Side-chain swaps in a nanobody designed against a Pedobacter LytTR-type domain

The target was an HTH LytTR-type domain-containing protein from Pedobacter.

Target sequence: MRNPKFFHPVINLQDMKPIEGLDIPGPRFKRRFLVTFREKLIPVCEAEIGAFCIDDKALYLHTMGHRQYVIAYTLDQLETLLDPELFFRANRQSIIAYHAIKELEYYDERKLKVILKCEGPAEVIVSKARAQVLIAWLENQYN

Starting nanobody, numbered sequentially along the chain: EVQLVESGGGLVQAGGSLRLSCVASGIDGSRGVYAWYRQPPGNERDWVATIAGRRTKYADSVKGRFTVSRDNAKNTLYLQMNSLEPEDTATYYCWDNFHEIWGQGTLVTVSS

Co-folded model of the target and the binder:
Amino acid sequence: MRNPKFFHPVINLQDMKPIEGLDIPGPRFKRRFLVTFREKLIPVCEAEIGAFCIDDKALYLHTMGHRQYVIAYTLDQLETLLDPELFFRANRQSIIAYHAIKELEYYDERKLKVILKCEGPAEVIVSKARAQVLIAWLENQYN
Amino acid sequence: EVQLVESGGGLVQAGGSLRLSCVASGIDGSRGVYAWYRQPPGNERDWVATIAGRRTKYADSVKGRFTVSRDNAKNTLYLQMNSLEPEDTATYYCWDNFHEIWGQGTLVTVSS
Repeated sequence: MRNPKFFHPVINLQDMKPIEGLDIPGPRFKRRFLVTFREKLIPVCEAEIGAFCIDDKALYLHTMGHRQYVIAYTLDQLETLLDPELFFRANRQSIIAYHAIKELEYYDERKLKVILKCEGPAEVIVSKARAQVLIAWLENQYN
Repeated sequence: EVQLVESGGGLVQAGGSLRLSCVASGIDGSRGVYAWYRQPPGNERDWVATIAGRRTKYADSVKGRFTVSRDNAKNTLYLQMNSLEPEDTATYYCWDNFHEIWGQGTLVTVSS
């Protein structure tokens, strides 16, 4: 006997909007993504995310587990969804997670190169202006 | 379109106080990472303070004297500057880290 037809609920990212009308201090942030890979829906939680990076006009979610997924977001959309205490816009191509940063190296006299704990974008270069903010931001994070 | 407009600068005597404002338009100023910078006359811009969510960090030269805060209802970031010294004389800039945008700056002059 063959399997019955699968019921695939349609998951619309627009249906993940914050609940309106709640008077809760502080903004709500997206803590989970549901990504598609080889006919599977895979939940990815905030702690598993190492970076988001644009490569060849696609936006990749890079995990701490050395996997990557194409997702249907822009970096501008992600900025409005992600917790700024946990995620930092490193340059025009990438957003990095606090927990994914291994070390910072000097790159030229005024820029920084970010070395990630995970496989992420090939190179994360942070401009002079962002570099000073990145250093301050790292000292303000939870551990 | 994202814009940042600083205001509240002026002339103040040493020991005095000022509050600077940075009004953000085209964005929700409660999200993202923002900073204050200052540029003393004839010098480079220097980092002053950063705010990300509820977390703040200050340069050593201003710790205990300056406080950054935000009013989400007005989409406005503030820099409260107390116990001002002549060395605090500079043009103060608001910085949006996500969009890589500066405001036009507001001049603070501290006289002895």

All structures and outcomes here reflect a computer model's reading of the interface, and none was measured in a laboratory.

The first variant changed the nanobody by G32E in CDR1 and T50I and R54K in CDR2. G32 had grazed target E79 and P84, T50 had grazed target V133, A136 and N140, and the R54 backbone had hydrogen-bonded to target E85. It ranked far worse than the start and gave no reliable binding mode, so the start remained the current lead.

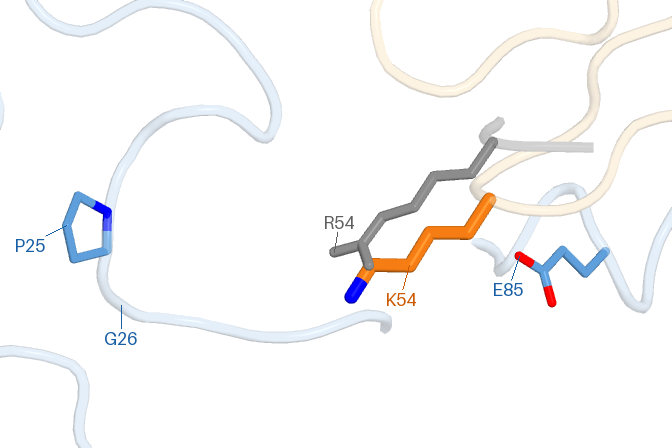
R54K near target P25, G26 and E85, with the old side chain gray, the new one orange and target residues blue. Here and below, any dashes link polar atoms that lie close in one sampled model; the description keeps to bonds found in a majority of the models.

The second variant combined G32Y with F98R and H99Y in CDR3. F98 had packed against target L75, D76, E79 and R89, with a backbone hydrogen bond to R130, while H99 had lightly touched target E79 and R130. It underperformed badly in silico. Without a dependable complex, no single swap could be blamed.

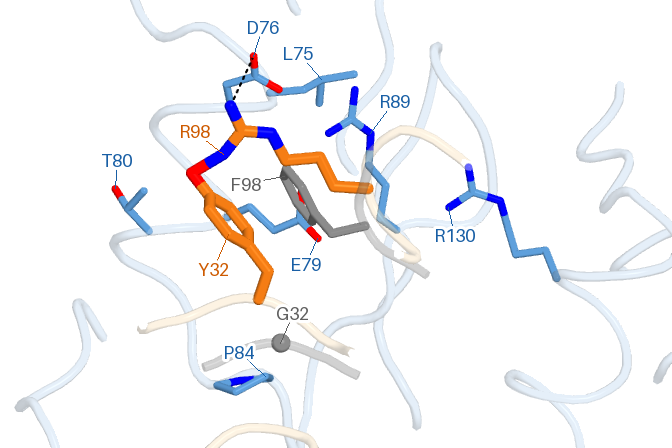
F98R and G32Y among target residues including E79, P84, R89 and R130.

H99G alone removed the histidine bordering target E79 and R130. The variant ranked far worse and could not be placed with confidence. Such slight contacts did not explain the loss, though glycine may have made CDR3 too flexible.

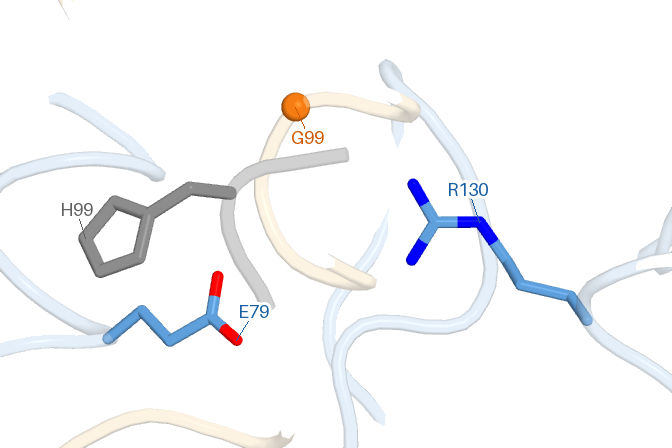
H99G beside target E79 and R130.

G32P, A35L and R54K altered the glycine near target P84, a CDR1 alanine that brushed target V133, and the arginine at target E85. This combination also ranked far worse, with no credible pose. Proline restricts the backbone and leucine needs more room than alanine, so either could have disturbed the fit.

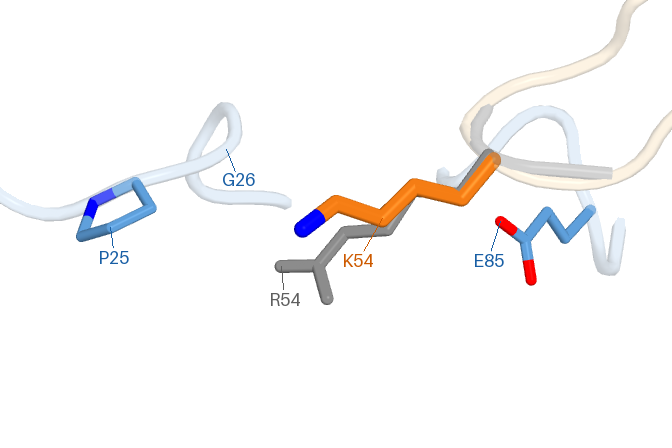
R54K, overlaid on the earlier design's pose, near target P25, G26 and E85.

R31G and F98E replaced the CDR1 arginine that lay against target T80 and hydrogen-bonded to its backbone, along with the phenylalanine beside target D76 and E79. The variant underperformed by a wide margin, and its placement was uncertain. Losing the T80 contact and adding an acid near acidic target residues were both plausible causes.

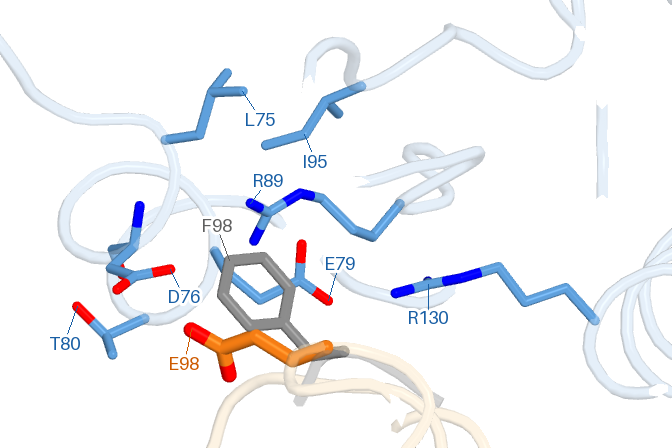
F98E among target residues including D76, E79, R89 and R130.

T50D, R55S and T56S all fell in CDR2. T50 had sat close to target V133 and A136, R55 had formed a salt bridge with target E85 and packed against Y142, and the T56 backbone had bonded to target N140. The ranking was far worse, with no trustworthy complex. Serine could not have kept the salt bridge, although that loss was not tested separately.

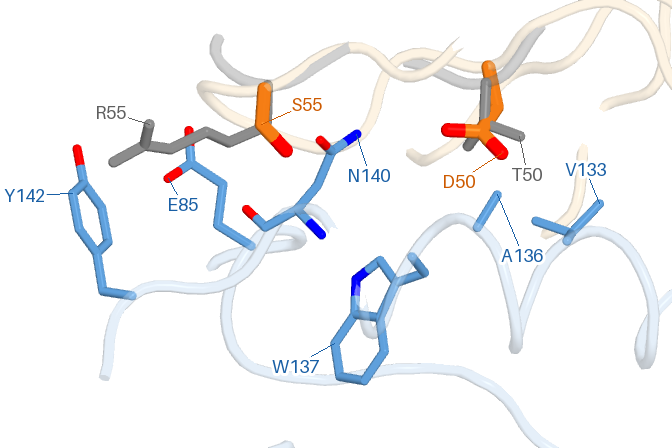
R55S and T50D, overlaid on the earlier design's pose, near target E85, V133, A136 and N140.

G32K alone put a lysine where glycine had skimmed target E79 and P84. It ranked far worse and yielded no convincing pose. Since every variant changing this position had fared similarly, the loop probably depended on glycine's small size or backbone freedom.

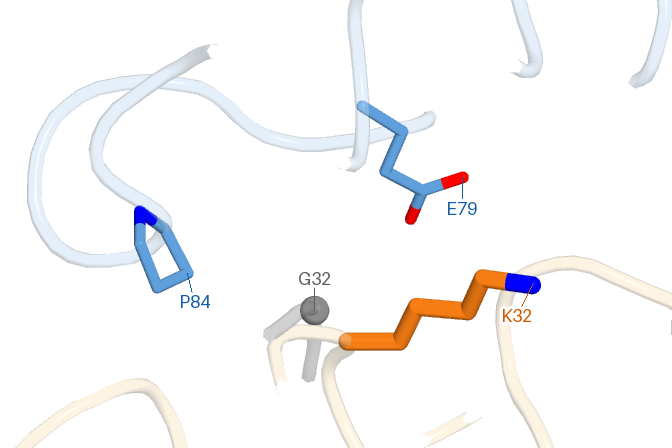
G32K beside target E79 and P84.

The next variant carried S30E, V33I and K57T. S30 had made no steady contact, V33 had packed against target F88, and K57 had rested on target A136 and E139, forming a salt bridge with the latter. It outperformed the start in silico and became the current lead. I33 reached target W137 as well as F88, T57 traded the salt bridge for a hydrogen bond to the target's A136 backbone, and E30 only brushed target P27 and P84. Binder A52 also settled against target P84, while binder D96 came near the like-charged target E79. Fuller hydrophobic packing by isoleucine was a plausible reason for the gain, but no swap was isolated.

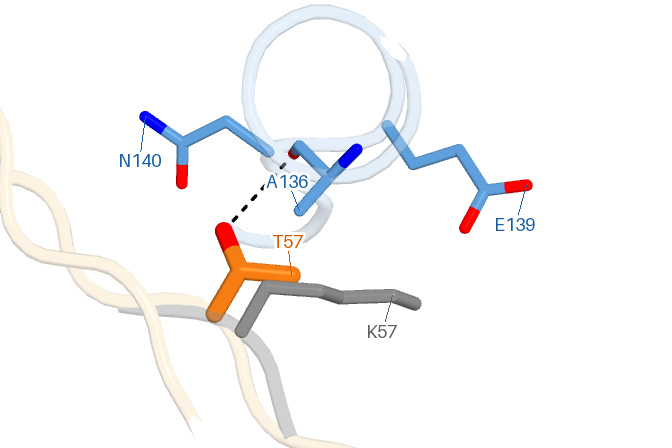
K57T near target A136, E139 and N140.

G53W replaced a CDR2 glycine in faint contact with target P84 and E85. It ranked worse than the current lead. The tryptophan packed against target G26, P27, F29, P84 and E85, and binder D96 no longer lay close to E79. These apparently helpful changes did not explain the result, and the bulk may have strained the CDR2 turn.

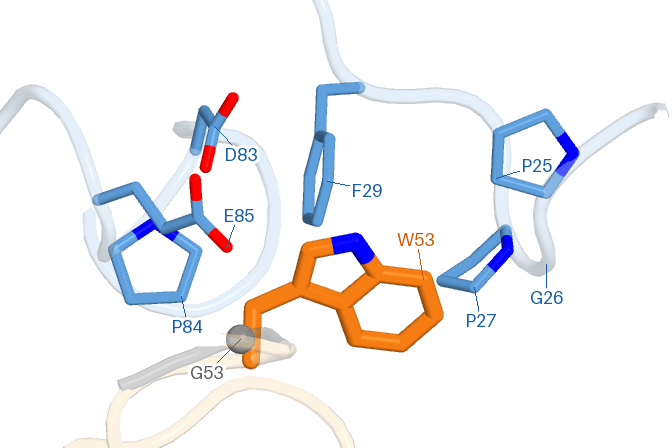
G53W among target residues including P27, F29, P84 and E85.

R55D, F98K and H99N were tested together. In the current lead, R55 had paired with target E85 and touched N140, F98 had covered the target patch from L75 to I95, and H99 had bordered target E79 and R130. The variant underperformed in silico. D55 faced E85 with the same charge, K98 kept only the D76 and E79 contacts, and N99 made no steady contact. Binder A52 and N97 also lost packing against target P84 and R130, respectively. Charge repulsion and the weakened hold on R130 may both have contributed.

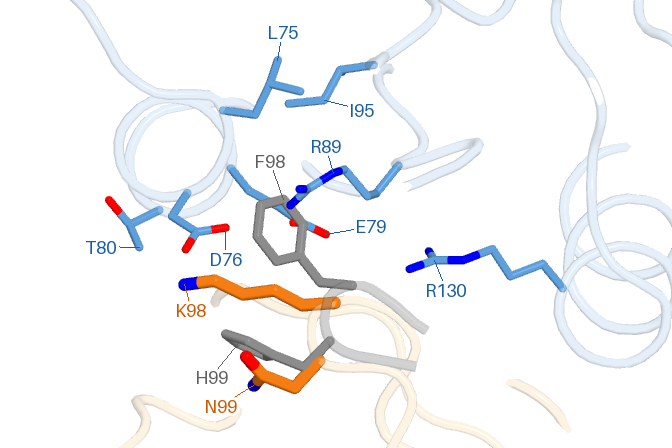
F98K and H99N near target D76, E79, R89 and R130.

R31A and R55E replaced two arginines, one contacting target F29 and T80 and the other paired with target E85. The variant ranked far worse, and no reliable complex emerged. Alanine could not supply a side-chain hydrogen bond, and glutamate would be expected to repel E85.

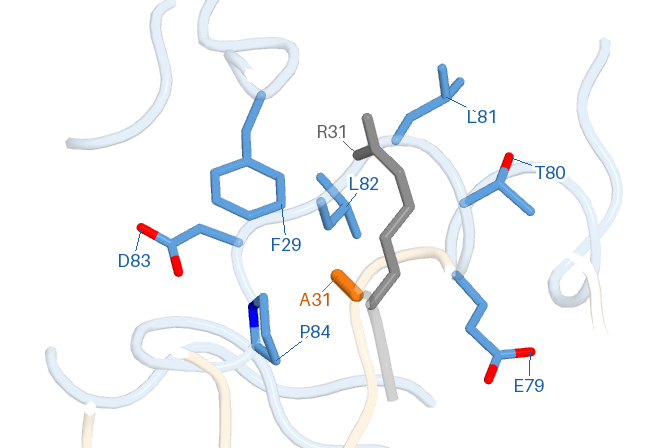
R31A, overlaid on the earlier design's pose, near target F29, T80 and P84.

A35Y, T57Y and N97L came next. A35 had brushed target V133, T57 had bonded to the backbone of target A136, and N97 had packed against target F88, R130 and V133 while hydrogen-bonding to the R89 backbone and to R130. This set underperformed heavily and gave no dependable pose. The tyrosines may have crowded the target helix, and leucine lacked asparagine's polar amide.

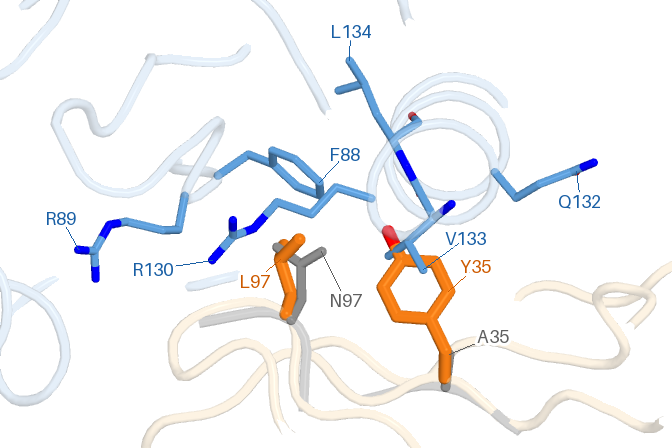
N97L and A35Y, overlaid on the earlier design's pose, near target F88, R89, R130 and V133.

F98G alone removed the ring that had packed against target L75, D76, E79, R89 and I95. It ranked better and was carried forward as the current lead. The G98 backbone kept the hydrogen bond to target R130 and added others to E79 and R89. Binder R31 lost contact with target F29, and binder D96 was no longer near target E79. This charged patch apparently suited a closely approaching backbone better than an aromatic ring.

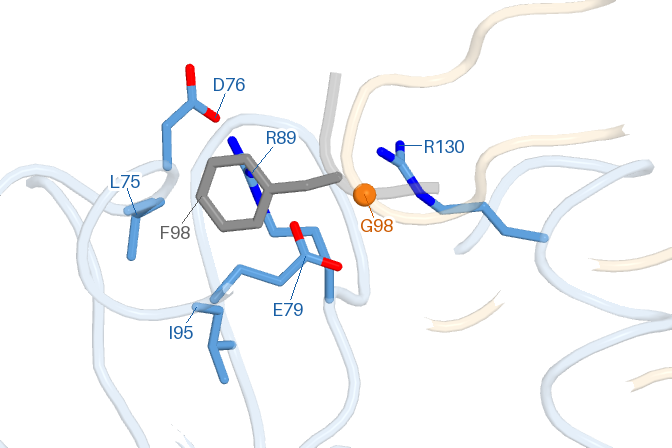
F98G among target residues including E79, R89 and R130.

D28I, R54E and G98S changed an aspartate with no steady contact, the arginine whose backbone bonded to target E85, and the glycine bonded to target E79, R89 and R130. The result ranked worse. I28 stayed clear of the target, E54 kept the backbone bond, and S98 still bonded to the same partners. However, binder I33 lost target W137, and binder T57 lost its bond to target A136. A small shift across the interface may have been responsible.

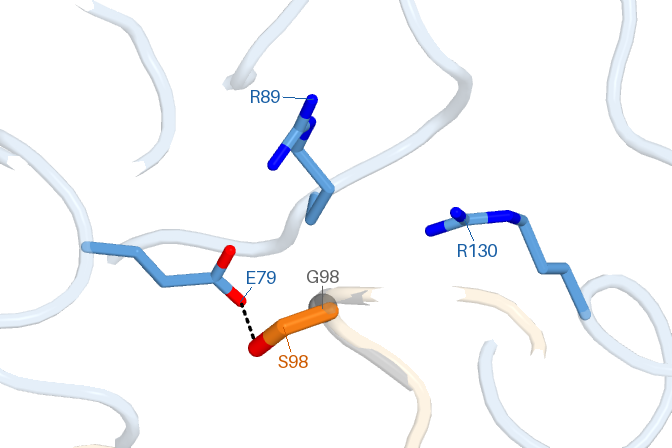
G98S beside target E79, R89 and R130.

G32K, G53M and Y58K replaced residues in light contact with the target: G32 at P84, G53 at P84 and E85, and Y58 at Q141. The variant underperformed severely in silico. K32 only skimmed target D76, E79 and T80, M53 packed against target P27, F29 and P84, and K58 reached target N143. Binder R55 gained target Y142, but the binder's I33, A52 and R54 lost their contacts with W137, P84 and E85, respectively. Filling both glycine positions may have displaced the loops.

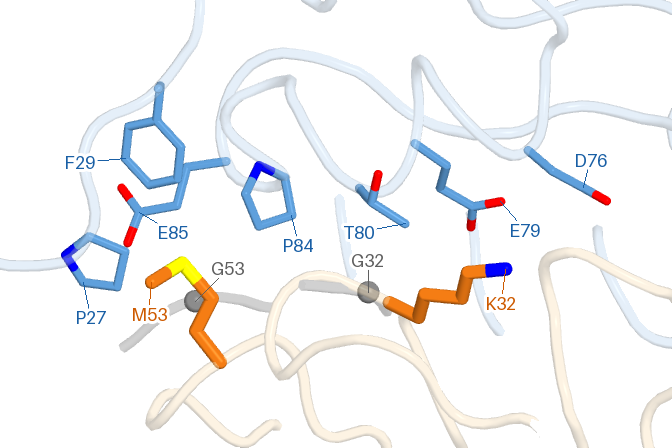
G53M and G32K near target P27, F29, E79 and P84.

R55Y and T56N replaced the salt-bridge partner of target E85 and a threonine that grazed target Q141 and N143. The pair ranked worse. Y55 merely packed against E85, and N56 made no steady contact. Binder R54 took over the salt bridge, but A52 lost target P84 and G98 lost its bond to target E79. The substitute ion pair apparently did not make up for these losses.

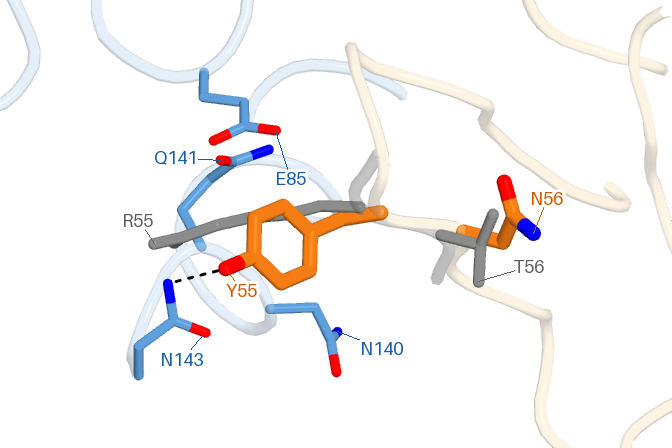
R55Y and T56N near target E85, N140, Q141 and N143.

G29I and R54G changed a CDR1 glycine without steady target contact and the arginine bonded through its backbone to target E85. This variant outperformed the current lead in silico and replaced it. I29 made no steady contact either, and G54 kept the backbone bond, which needed no side chain. The contacts did not explain the gain, which may have come from altered loop shape at either site.

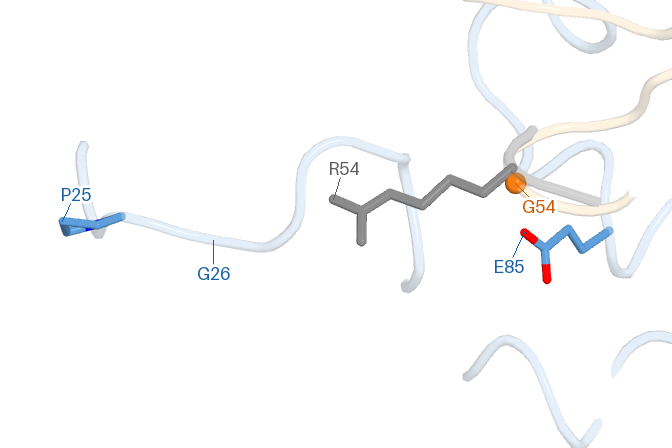
R54G near target P25, G26 and E85.

G32K was then tried alone on the new current lead, where G32 again grazed target E79 and P84. It ranked far worse. K32 packed against E79 and formed a salt bridge with it, while binder N97 lost its packing against target R130. An attractive ion pair thus seemed unable to offset the loss of glycine.

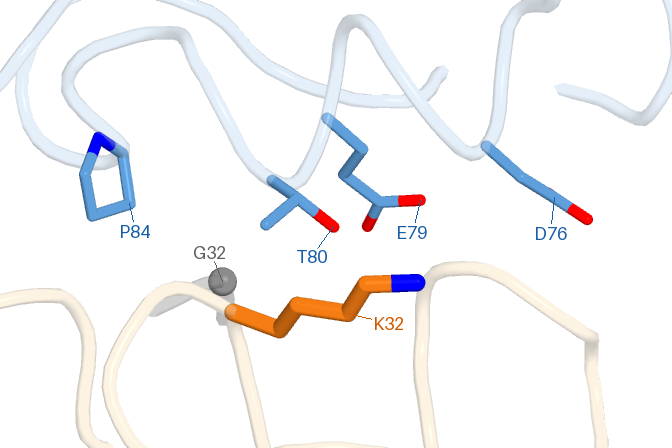
G32K among target D76, E79, T80 and P84.

The best design overall carried G29I, S30E, V33I, R54G, K57T and F98G. It ranked far better than the start and had a confidently predicted interface.

Its sequence was: EVQLVESGGGLVQAGGSLRLSCVASGIDIERGIYAWYRQPPGNERDWVATIAGGRTTYADSVKGRFTVSRDNAKNTLYLQMNSLEPEDTATYYCWDNGHEIWGQGTLVTVSS

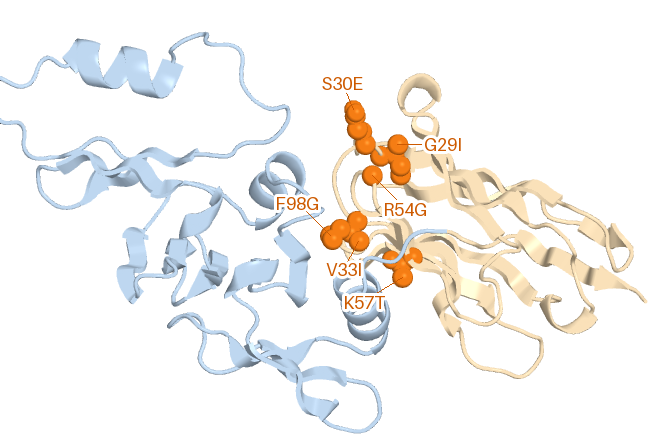
The whole final complex, with the target pale blue, the binder pale orange and side chains that differ from the start as orange spheres.

Against this target, the predictions favored a hydrophobic center bordered by polar contacts. Binder I33 packed against target P84, F88 and W137, while framework Y37, W47 and W102, with CDR3 W95 and the compact T57, covered the target helix from A129 to A136. Target R89 and R130 were best served by asparagine at binder position 97 and the bare backbone of glycine at 98. Acidic binder residues met basic target ones, E100 pairing with R92 and R130, and E44 with R110 and K128. Arginines at binder positions 31 and 55 engaged target T80 and E85, and every variant replacing either ranked worse, though always alongside other swaps.

The predictions disfavored every replacement tried for binder G32, bulky residues at 53 and glycine in place of H99. Less certainly, they disfavored larger residues at 35, acids at 55 and charged residues at 98. Added packing or a new salt bridge did not by itself improve predicted binding, particularly where it cost a loop glycine.